The target was a methyltransferase type 11 domain-containing protein from Burkholderiales, or possibly one domain of it.

Target sequence: MAIDTLCADLADWAPPAASVDAVVLVFVHLRPALRTLVHQRLARALVPGGWLLIEAFHPEQLGRPSGGPKEADMLFTHELLRADFAGLLDEVVAWQGEVQLDEGPGHQGAGVVTRWLGRPPT

The site lay largely on β-strands, with a hydrophobic surface including Val24, Val26, Trp51 and Leu53 and charged groups at Asp21, Glu55 and Arg115. A 94-residue minibinder met it with two helices and two strands.

Starting binder: QKKKKKKKKKGEEEEEEEEALRRLRRYRRRAEAVLRSMKDPEITYEMQQLMKSRRVVFVLPAGDDGGQVILVSKFKDKDEEEEEEEEEEEEEKQ

Folding the sequences together gives this model.
């Protein structure tokens, strides 16, 4: 299996349109205007039949020691994701809940997350 | 006659590639666990299999500085994919 790694500013980078089978976002929290732009660019990068998966902190995470943004508008709800992806992805599954985070430094202990799976319309 | 692919010191290049592969495997496992946690009949075996050998973009948090680390799993052509599968099977047989 081959892999590429890069460090990029999402304001300035996206994969080409219709170039990837799946996109996975893991605890990527951005200011609202940039978040919407990035989400839409990543959605457009999917081929037909592709999918996009998000895991990020839910607003109930605020104040928990397991990490995450301190500002509520950088946290994720299903309504926010439905708005960002309107016309680009259909929601397949939406889930939220408390999970045990054990993902290395900065992400340990109980946390409240939002999980979301979407696909381009058929 | 292929362009030179080894510009770095051997040990340094091997260490960087091994770390990237460890991260990719970790985040593939997490993505699979996230999919399973949702326990929804619309999540199909085919979706789960795309994670293993297809072009997948993982967008991850970079430390505290605001940049993001992006891991891209790439398709292999048929010949390369078949060779890699044979090697993995030999290792698993032990």
């Amino acid at each position: 299996m081959a892999i590429d790694t890069l460090c990029a500013d999402l304001a300035d980078w996206a994969p080409p349109a219709a170039s990837v089978d799946a996109v996975v976002l893991v605890f990527v929290h951005l200011r609202p205007a940039l978040r919407t732009l990035v989400h839409q660019r990543l959605a457009r990068a999917l081929v037909p039949g592709g999918w996009l998966l998000i895991e990020a902190f839910h607003p109930e995470q605020l104040g928990r020691p397991s990490g995450g943004p301190k500002e509520a508008d950088m946290l994720f709800t299903h309504e926010l994701l439905r708005a960002d992806f309107a016309g680009l992805l259909d929601e397949v599954v939406a889930w939220q809940g408390e999970v045990q985070l054990d993902e290395g430094p900065g992400h340990q202990g109980a946390g409240v997350v939002t999980r979301w799976l979407g696909r381009p319309p058929t | 006659q292929k362009k030179k692919k080894k510009k770095k010191k051997k040990g340094e290049e091997e260490e960087e590639e091994e770390e990237a592969l460890r991260r990719l495997r970790r985040y593939r496992r997490r993505a699979e666990a996230v999919l399973r946690s949702m326990k929804d009949p619309e999540i199909t075996y085919e979706m789960q299999q795309l994670m293993k050998s297809r072009r997948v973009v993982f967008v991850l948090p970079a430390g505290d500085d605001g940049g993001q680390v992006i891991l891209v799993s790439k398709f292999k052509d048929k010949d390369e994919e078949e060779e890699e599968e044979e090697e993995e099977e030999e290792e698993e047989k032990q």

All structures and outcomes described here came from computation, not measurement.

## Mutant 1

For the binder carrying Val57→Ile/Gly67→Phe/Val69→Ile, association was predicted to be favored over the starting design. Ile57 kept its backbone hydrogen bonds and reached target Pro15. Where glycine had only grazed target Ala8, Phe67 bonded to that backbone and packed against target Leu10, Val28 and Leu30. Ile69 paired with target Leu6 and met Trp13. Added hydrophobic burial and strand pairing probably both helped, and this became the best design so far.

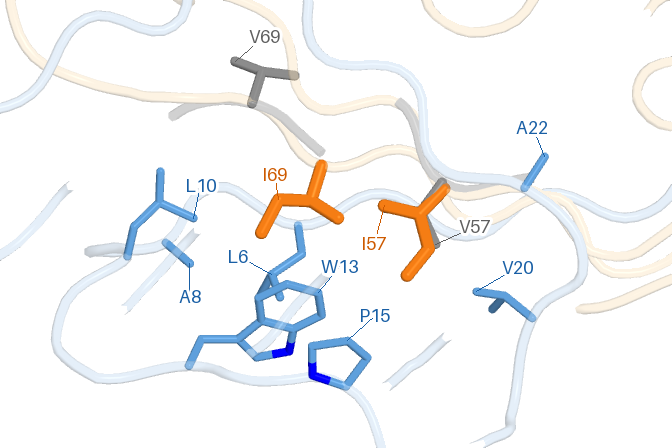
Val57→Ile and Val69→Ile near target Leu6, Trp13, Pro15 and Val20, with old side chains gray, new ones orange and target residues blue. In every panel, a dashed line is a polar contact in that particular model; the description keeps to bonds found in a majority of the models.

## Mutant 2

Lys2→Glu/Leu35→Phe/Met47→Ile strongly disfavored predicted binding. Binder position 2 stayed outside the interface. Phe35 kept target Leu53 but lost Leu117, which Ile47 picked up. Binder Ser37 and Met38 both lost target Arg115, suggesting that the first helix sat less well.

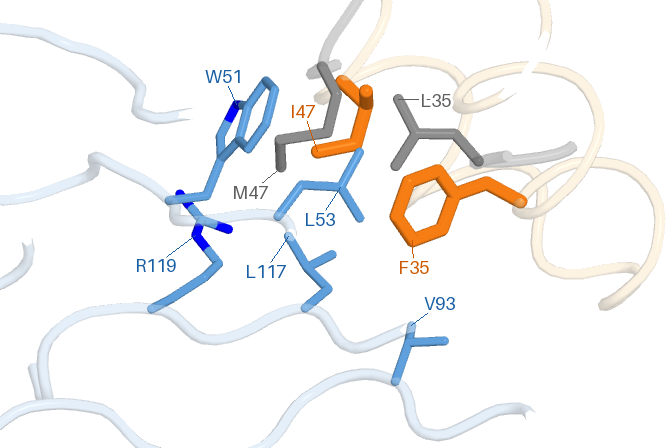
Leu35→Phe and Met47→Ile near target Trp51, Leu53 and Leu117.

## Mutant 3

Predicted affinity for Glu46→Gln/Leu71→Gln was essentially unaltered. Binder position 46 still only brushed target Arg119. Position 71 kept its hydrogen bond to target Asp4, a backbone interaction that needs no particular side chain. Neither mutation was retained.

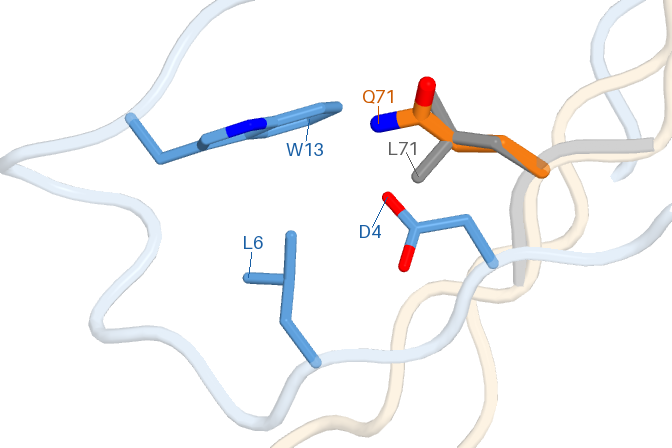
Leu71→Gln near target Asp4, Leu6 and Trp13.

## Mutant 4

Bearing Tyr27→Ala/Arg55→Tyr/Phe75→Leu, the binder was predicted to bind less strongly. Ala27 gave up the ring's packing on target Val26. Tyr55 preserved the backbone pairing but lost arginine's salt bridge to target Asp21 and hydrogen bond to the Ser19 backbone. Leu75 merely grazed target Met1, probably too little to compensate.

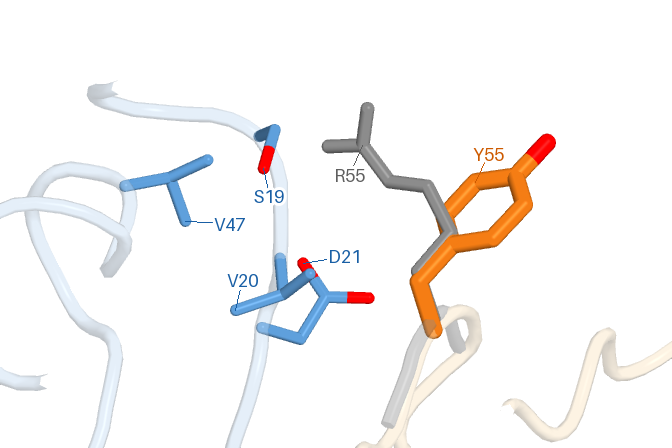
Arg55→Tyr near target Ser19, Val20 and Asp21.

## Mutant 5

One would expect Leu24→Gln/Arg55→Gln/Pro61→Ala to bind far more weakly than the best design so far. No reliable placement on the target emerged, so new contacts could not be assessed. The mutations had removed a hydrophobic partner of target Met1, the charge facing target Asp21, and a rigid proline near target Phe27.

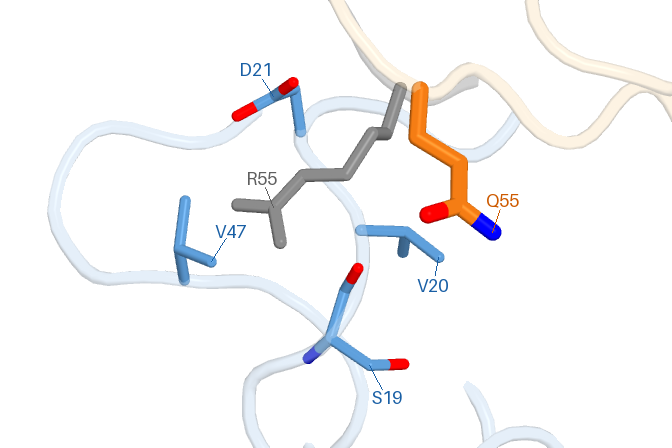
Arg55→Gln with target Ser19, Val20 and Asp21.

## Mutant 6

The Val56→Ile/Phe58→Arg mutant was a much weaker binder in the prediction. The original side chains had packed on target Ala22 and Val24, respectively; neither replacement made a lasting contact. Burying arginine against a nonpolar strand would be costly, although its effect was not separated from that of Ile56.

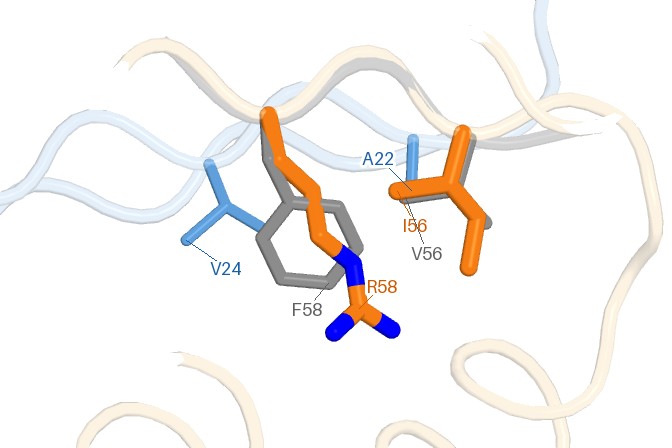
Val56→Ile and Phe58→Arg with target Ala22 and Val24.

## Mutant 7

With Leu24→Asn/Arg30→Lys, predicted association was disfavored relative to the best design so far. Asn24 exchanged target Met1 for Ile3, while Lys30 kept the salt bridge to target Glu55 and touched Val26. With that charge pair intact, a polar amide among hydrophobic neighbors was a plausible liability.

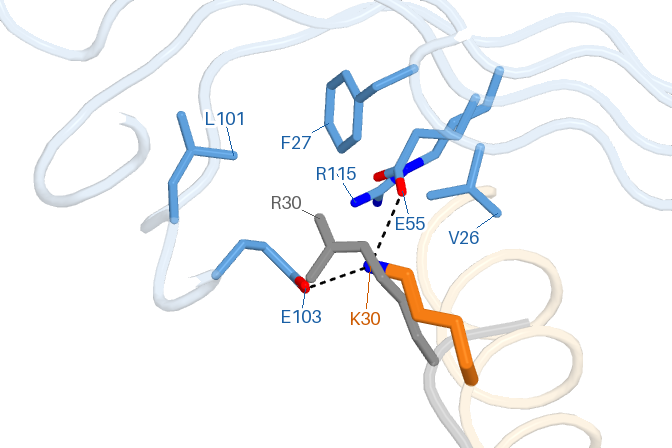
Arg30→Lys near target Val26, Glu55, Glu103 and Arg115.

## Mutant 8

Leu35→Ile/Glu46→Ala/Phe67→Tyr disfavored modelled binding. Ile35 lost target Leu117 and scarcely reached Leu53, while Ala46 met target Trp51. Tyr67 kept the ring's packing and hydrogen-bonded to the backbone of target His29, but lost the pairing with Ala8. The new contacts apparently did not offset the losses.

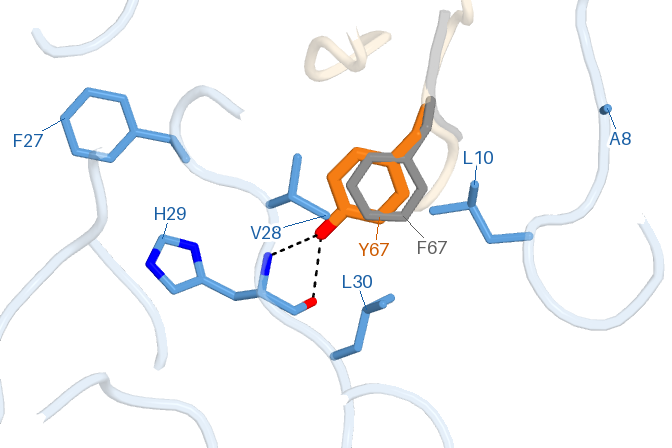
Phe67→Tyr near target Ala8, Leu10, Val28, His29 and Leu30.

## Mutant 9

Predicted affinity for Ser37→Gln/Arg55→Tyr/Val72→Trp was severely compromised. Gln37 still hydrogen-bonded to target Arg115, but Tyr55 again lacked arginine's polar side-chain contacts. Trp72 traded packing on target Met1 for a backbone bond to Asp4, and binder Leu24 also lost Met1. The bulky indole may have disturbed this end of the interface.

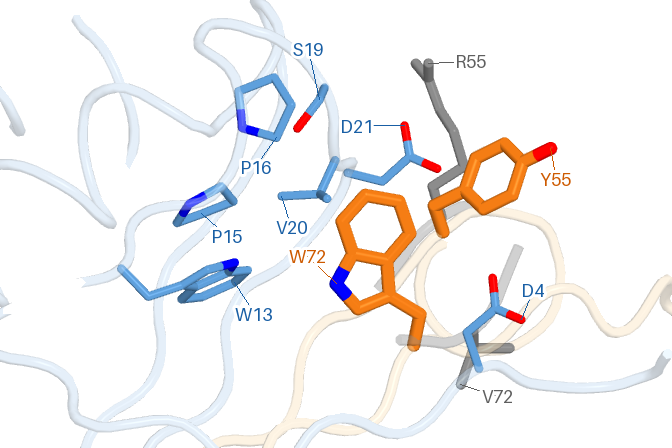
Arg55→Tyr and Val72→Trp with target Asp4, Ser19, Val20 and Asp21.

## Mutant 10

Bearing Leu35→Ile/Phe67→Leu, the binder was expected to bind much less strongly. Ile35 again lost target Leu117. Leu67 left target Leu10, Val28 and Leu30 for Cys7 and Asp9. The backbone bond to target Ala8 passed to binder Gln68, and Ile69 released target Leu6. This suggested that the strand slipped out of register without its aromatic anchor.

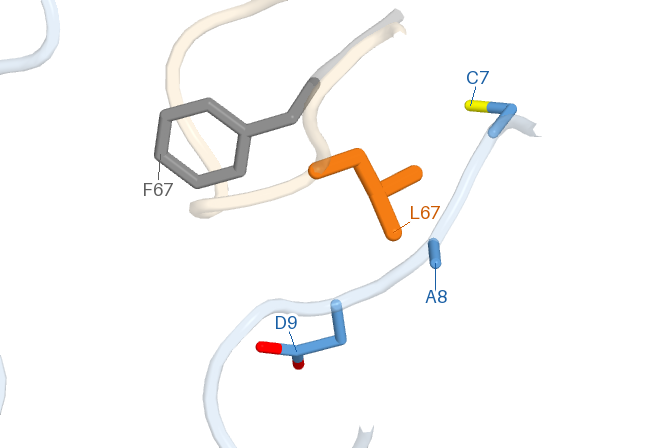
Phe67→Leu near target Cys7, Ala8 and Asp9, with the old binder superimposed on the new pose.

## Mutant 11

One would expect Arg55→Ser/Phe58→Ile/Phe75→Leu to bind far more weakly. Ser55 hydrogen-bonded to target Asp21 but lost the salt bridge and the contacts with Ser19 and Val20. Ile58 still met target Val24, and Leu75 grazed target Met1. The smaller side chains at 55 and 58 may have covered the target less completely.

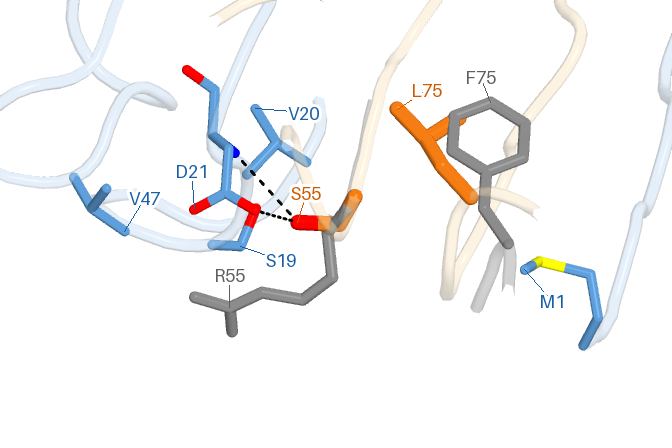
Arg55→Ser and Phe75→Leu with target Met1, Ser19, Val20 and Asp21.

## Mutant 12

The Leu35→Phe/Arg54→Gln mutant was a weaker predicted binder. Phe35 this time kept target Leu53 and Leu117 and added Trp51. Gln54 still touched target Asp21, but binder Arg55 lost its salt bridge there. Reduced positive charge beside that aspartate, or strain from the larger ring, could have outweighed the extra packing.

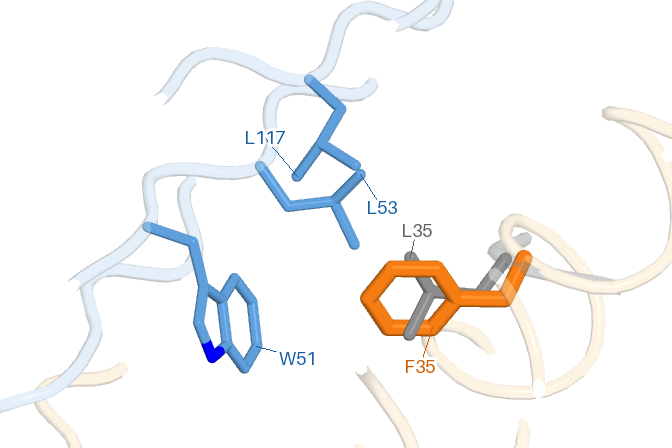
Leu35→Phe near target Trp51, Leu53 and Leu117.

## Mutant 13

For Gln68→Met/Lys74→Met, computed association was disfavored. Met68 remained peripheral, and Met74 packed on target Met1, which lysine had only skimmed. Meanwhile, binder Leu24 moved from target Met1 to Ile3, and Ile70 lost target Thr5. These exchanges did not clearly explain the decline.

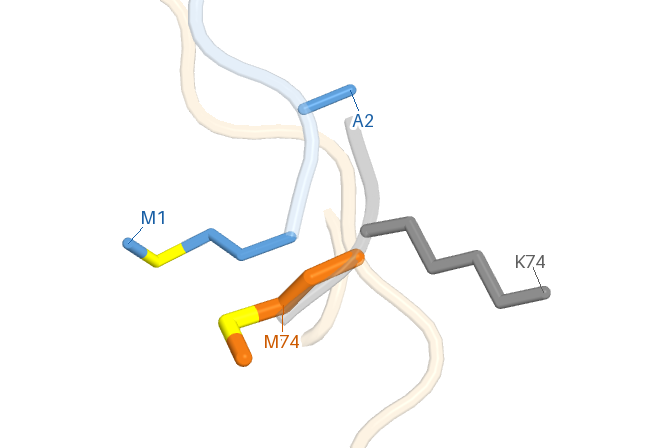
Lys74→Met near target Met1 and Ala2.

## Mutant 14

Leu35→Ile/Ser37→Glu disfavored predicted binding. Ile35 exchanged target Leu117 for Trp51, and Glu37 replaced a hydrogen bond to target Arg115 with a salt bridge. However, binder Val34 lost target Glu55, and Met38 lost target Arg115 and Trp116. The new ion pair seemingly could not offset the altered helix packing.

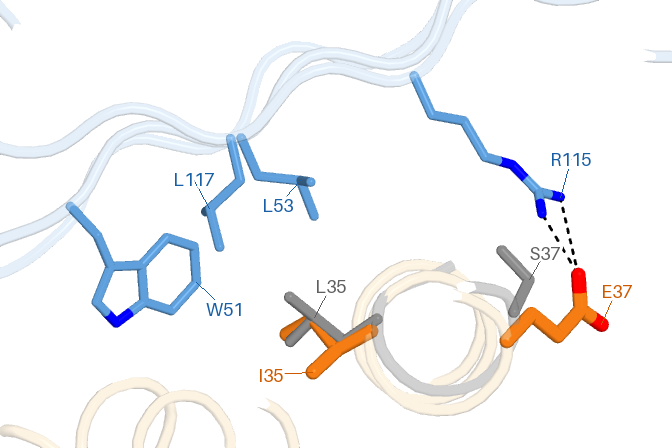
Leu35→Ile and Ser37→Glu near target Trp51, Leu53, Arg115 and Leu117.

## Mutant 15

Predicted affinity for Leu60→Gly/Ser73→Thr was improved. Gly60 largely surrendered target Val26, while Thr73 kept its backbone bond to target Ala2. Binder Ala20, Arg30 and Ser37 gained target Thr5, Val26 and Trp95, respectively, although the Arg55 salt bridge and Met38's contact with target Arg115 lapsed. Removing leucine may have let the helix settle closer, and threonine generally favors strands. Both mutations were carried forward.

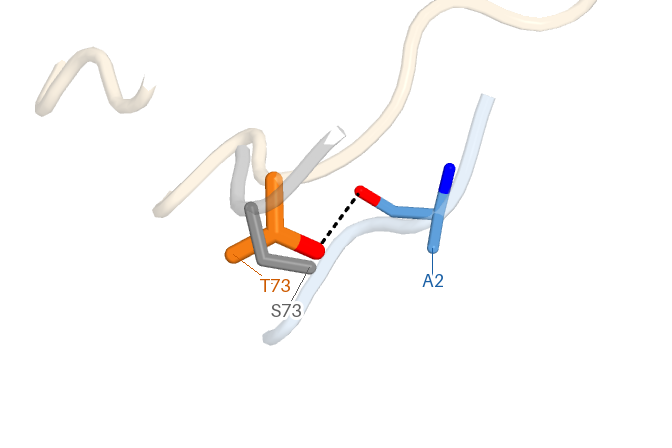
Ser73→Thr beside target Ala2.

## Mutant 16

Bearing Met38→Phe/Gly66→Arg, the binder was predicted to bind more strongly than mutant 15. Phe38 kept methionine's contacts with target Val93 and Leu117 and added Leu53, Trp95 and Arg115, a surface suited to a broad ring. Arg66, replacing an unengaged glycine, packed on target Cys7 and Ala8 and hydrogen-bonded to the Cys7 backbone. Either mutation or both could have helped, and both were kept.

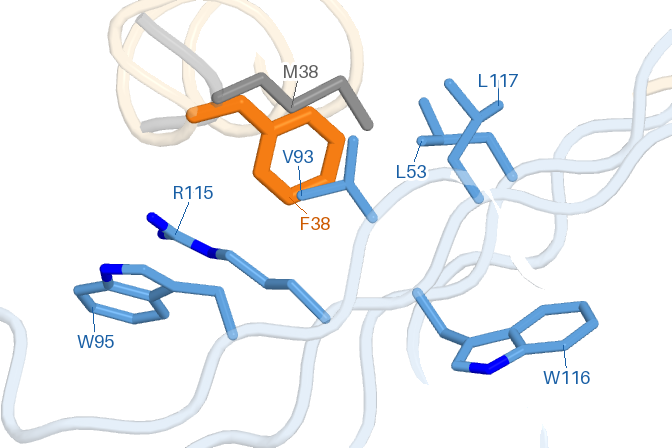
Met38→Phe among target Leu53, Val93, Trp95, Arg115 and Leu117.

## What the predictions favored

The best design overall combined the mutations of mutants 1, 15 and 16. It had a confidently modelled interface and far better predicted binding than the start.

Final binder: QKKKKKKKKKGEEEEEEEEALRRLRRYRRRAEAVLRSFKDPEITYEMQQLMKSRRVIFVGPAGDDRFQIILVTKFKDKDEEEEEEEEEEEEEKQ

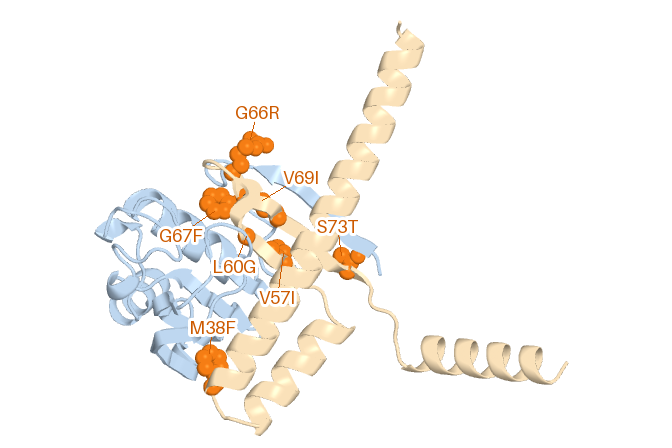
The final complex, with the target pale blue, the binder pale orange, and side chains differing from the start as orange spheres.

Because mutations were always combined, individual preferences remained inferences. The predictions favored two binder strands paired with the target's backbone, one along Asp21 to Val26 and the other along Ala2 to Ala8. Hydrophobic side chains reinforced them: isoleucine at binder positions 57 and 69 near target Trp13, Phe58 on target Val24, and Phe67 against target Leu10, Val28 and Leu30.

On the first helix, they favored Leu24 by target Met1, Leu35 on target Leu53, and Phe38 near target Trp95, with room left by Gly60. Binder Arg30 faced target Glu55 and Glu103, Ser37 bonded to target Arg115, and arginines at 55 and 66 reached target backbone groups.

The predictions argued against polar residues at binder positions 24 and 58, tryptophan at 72, and the tested replacements for Leu35, Arg55 and Phe67. New contacts were generally of little predicted benefit when they came at the expense of established packing or strand register.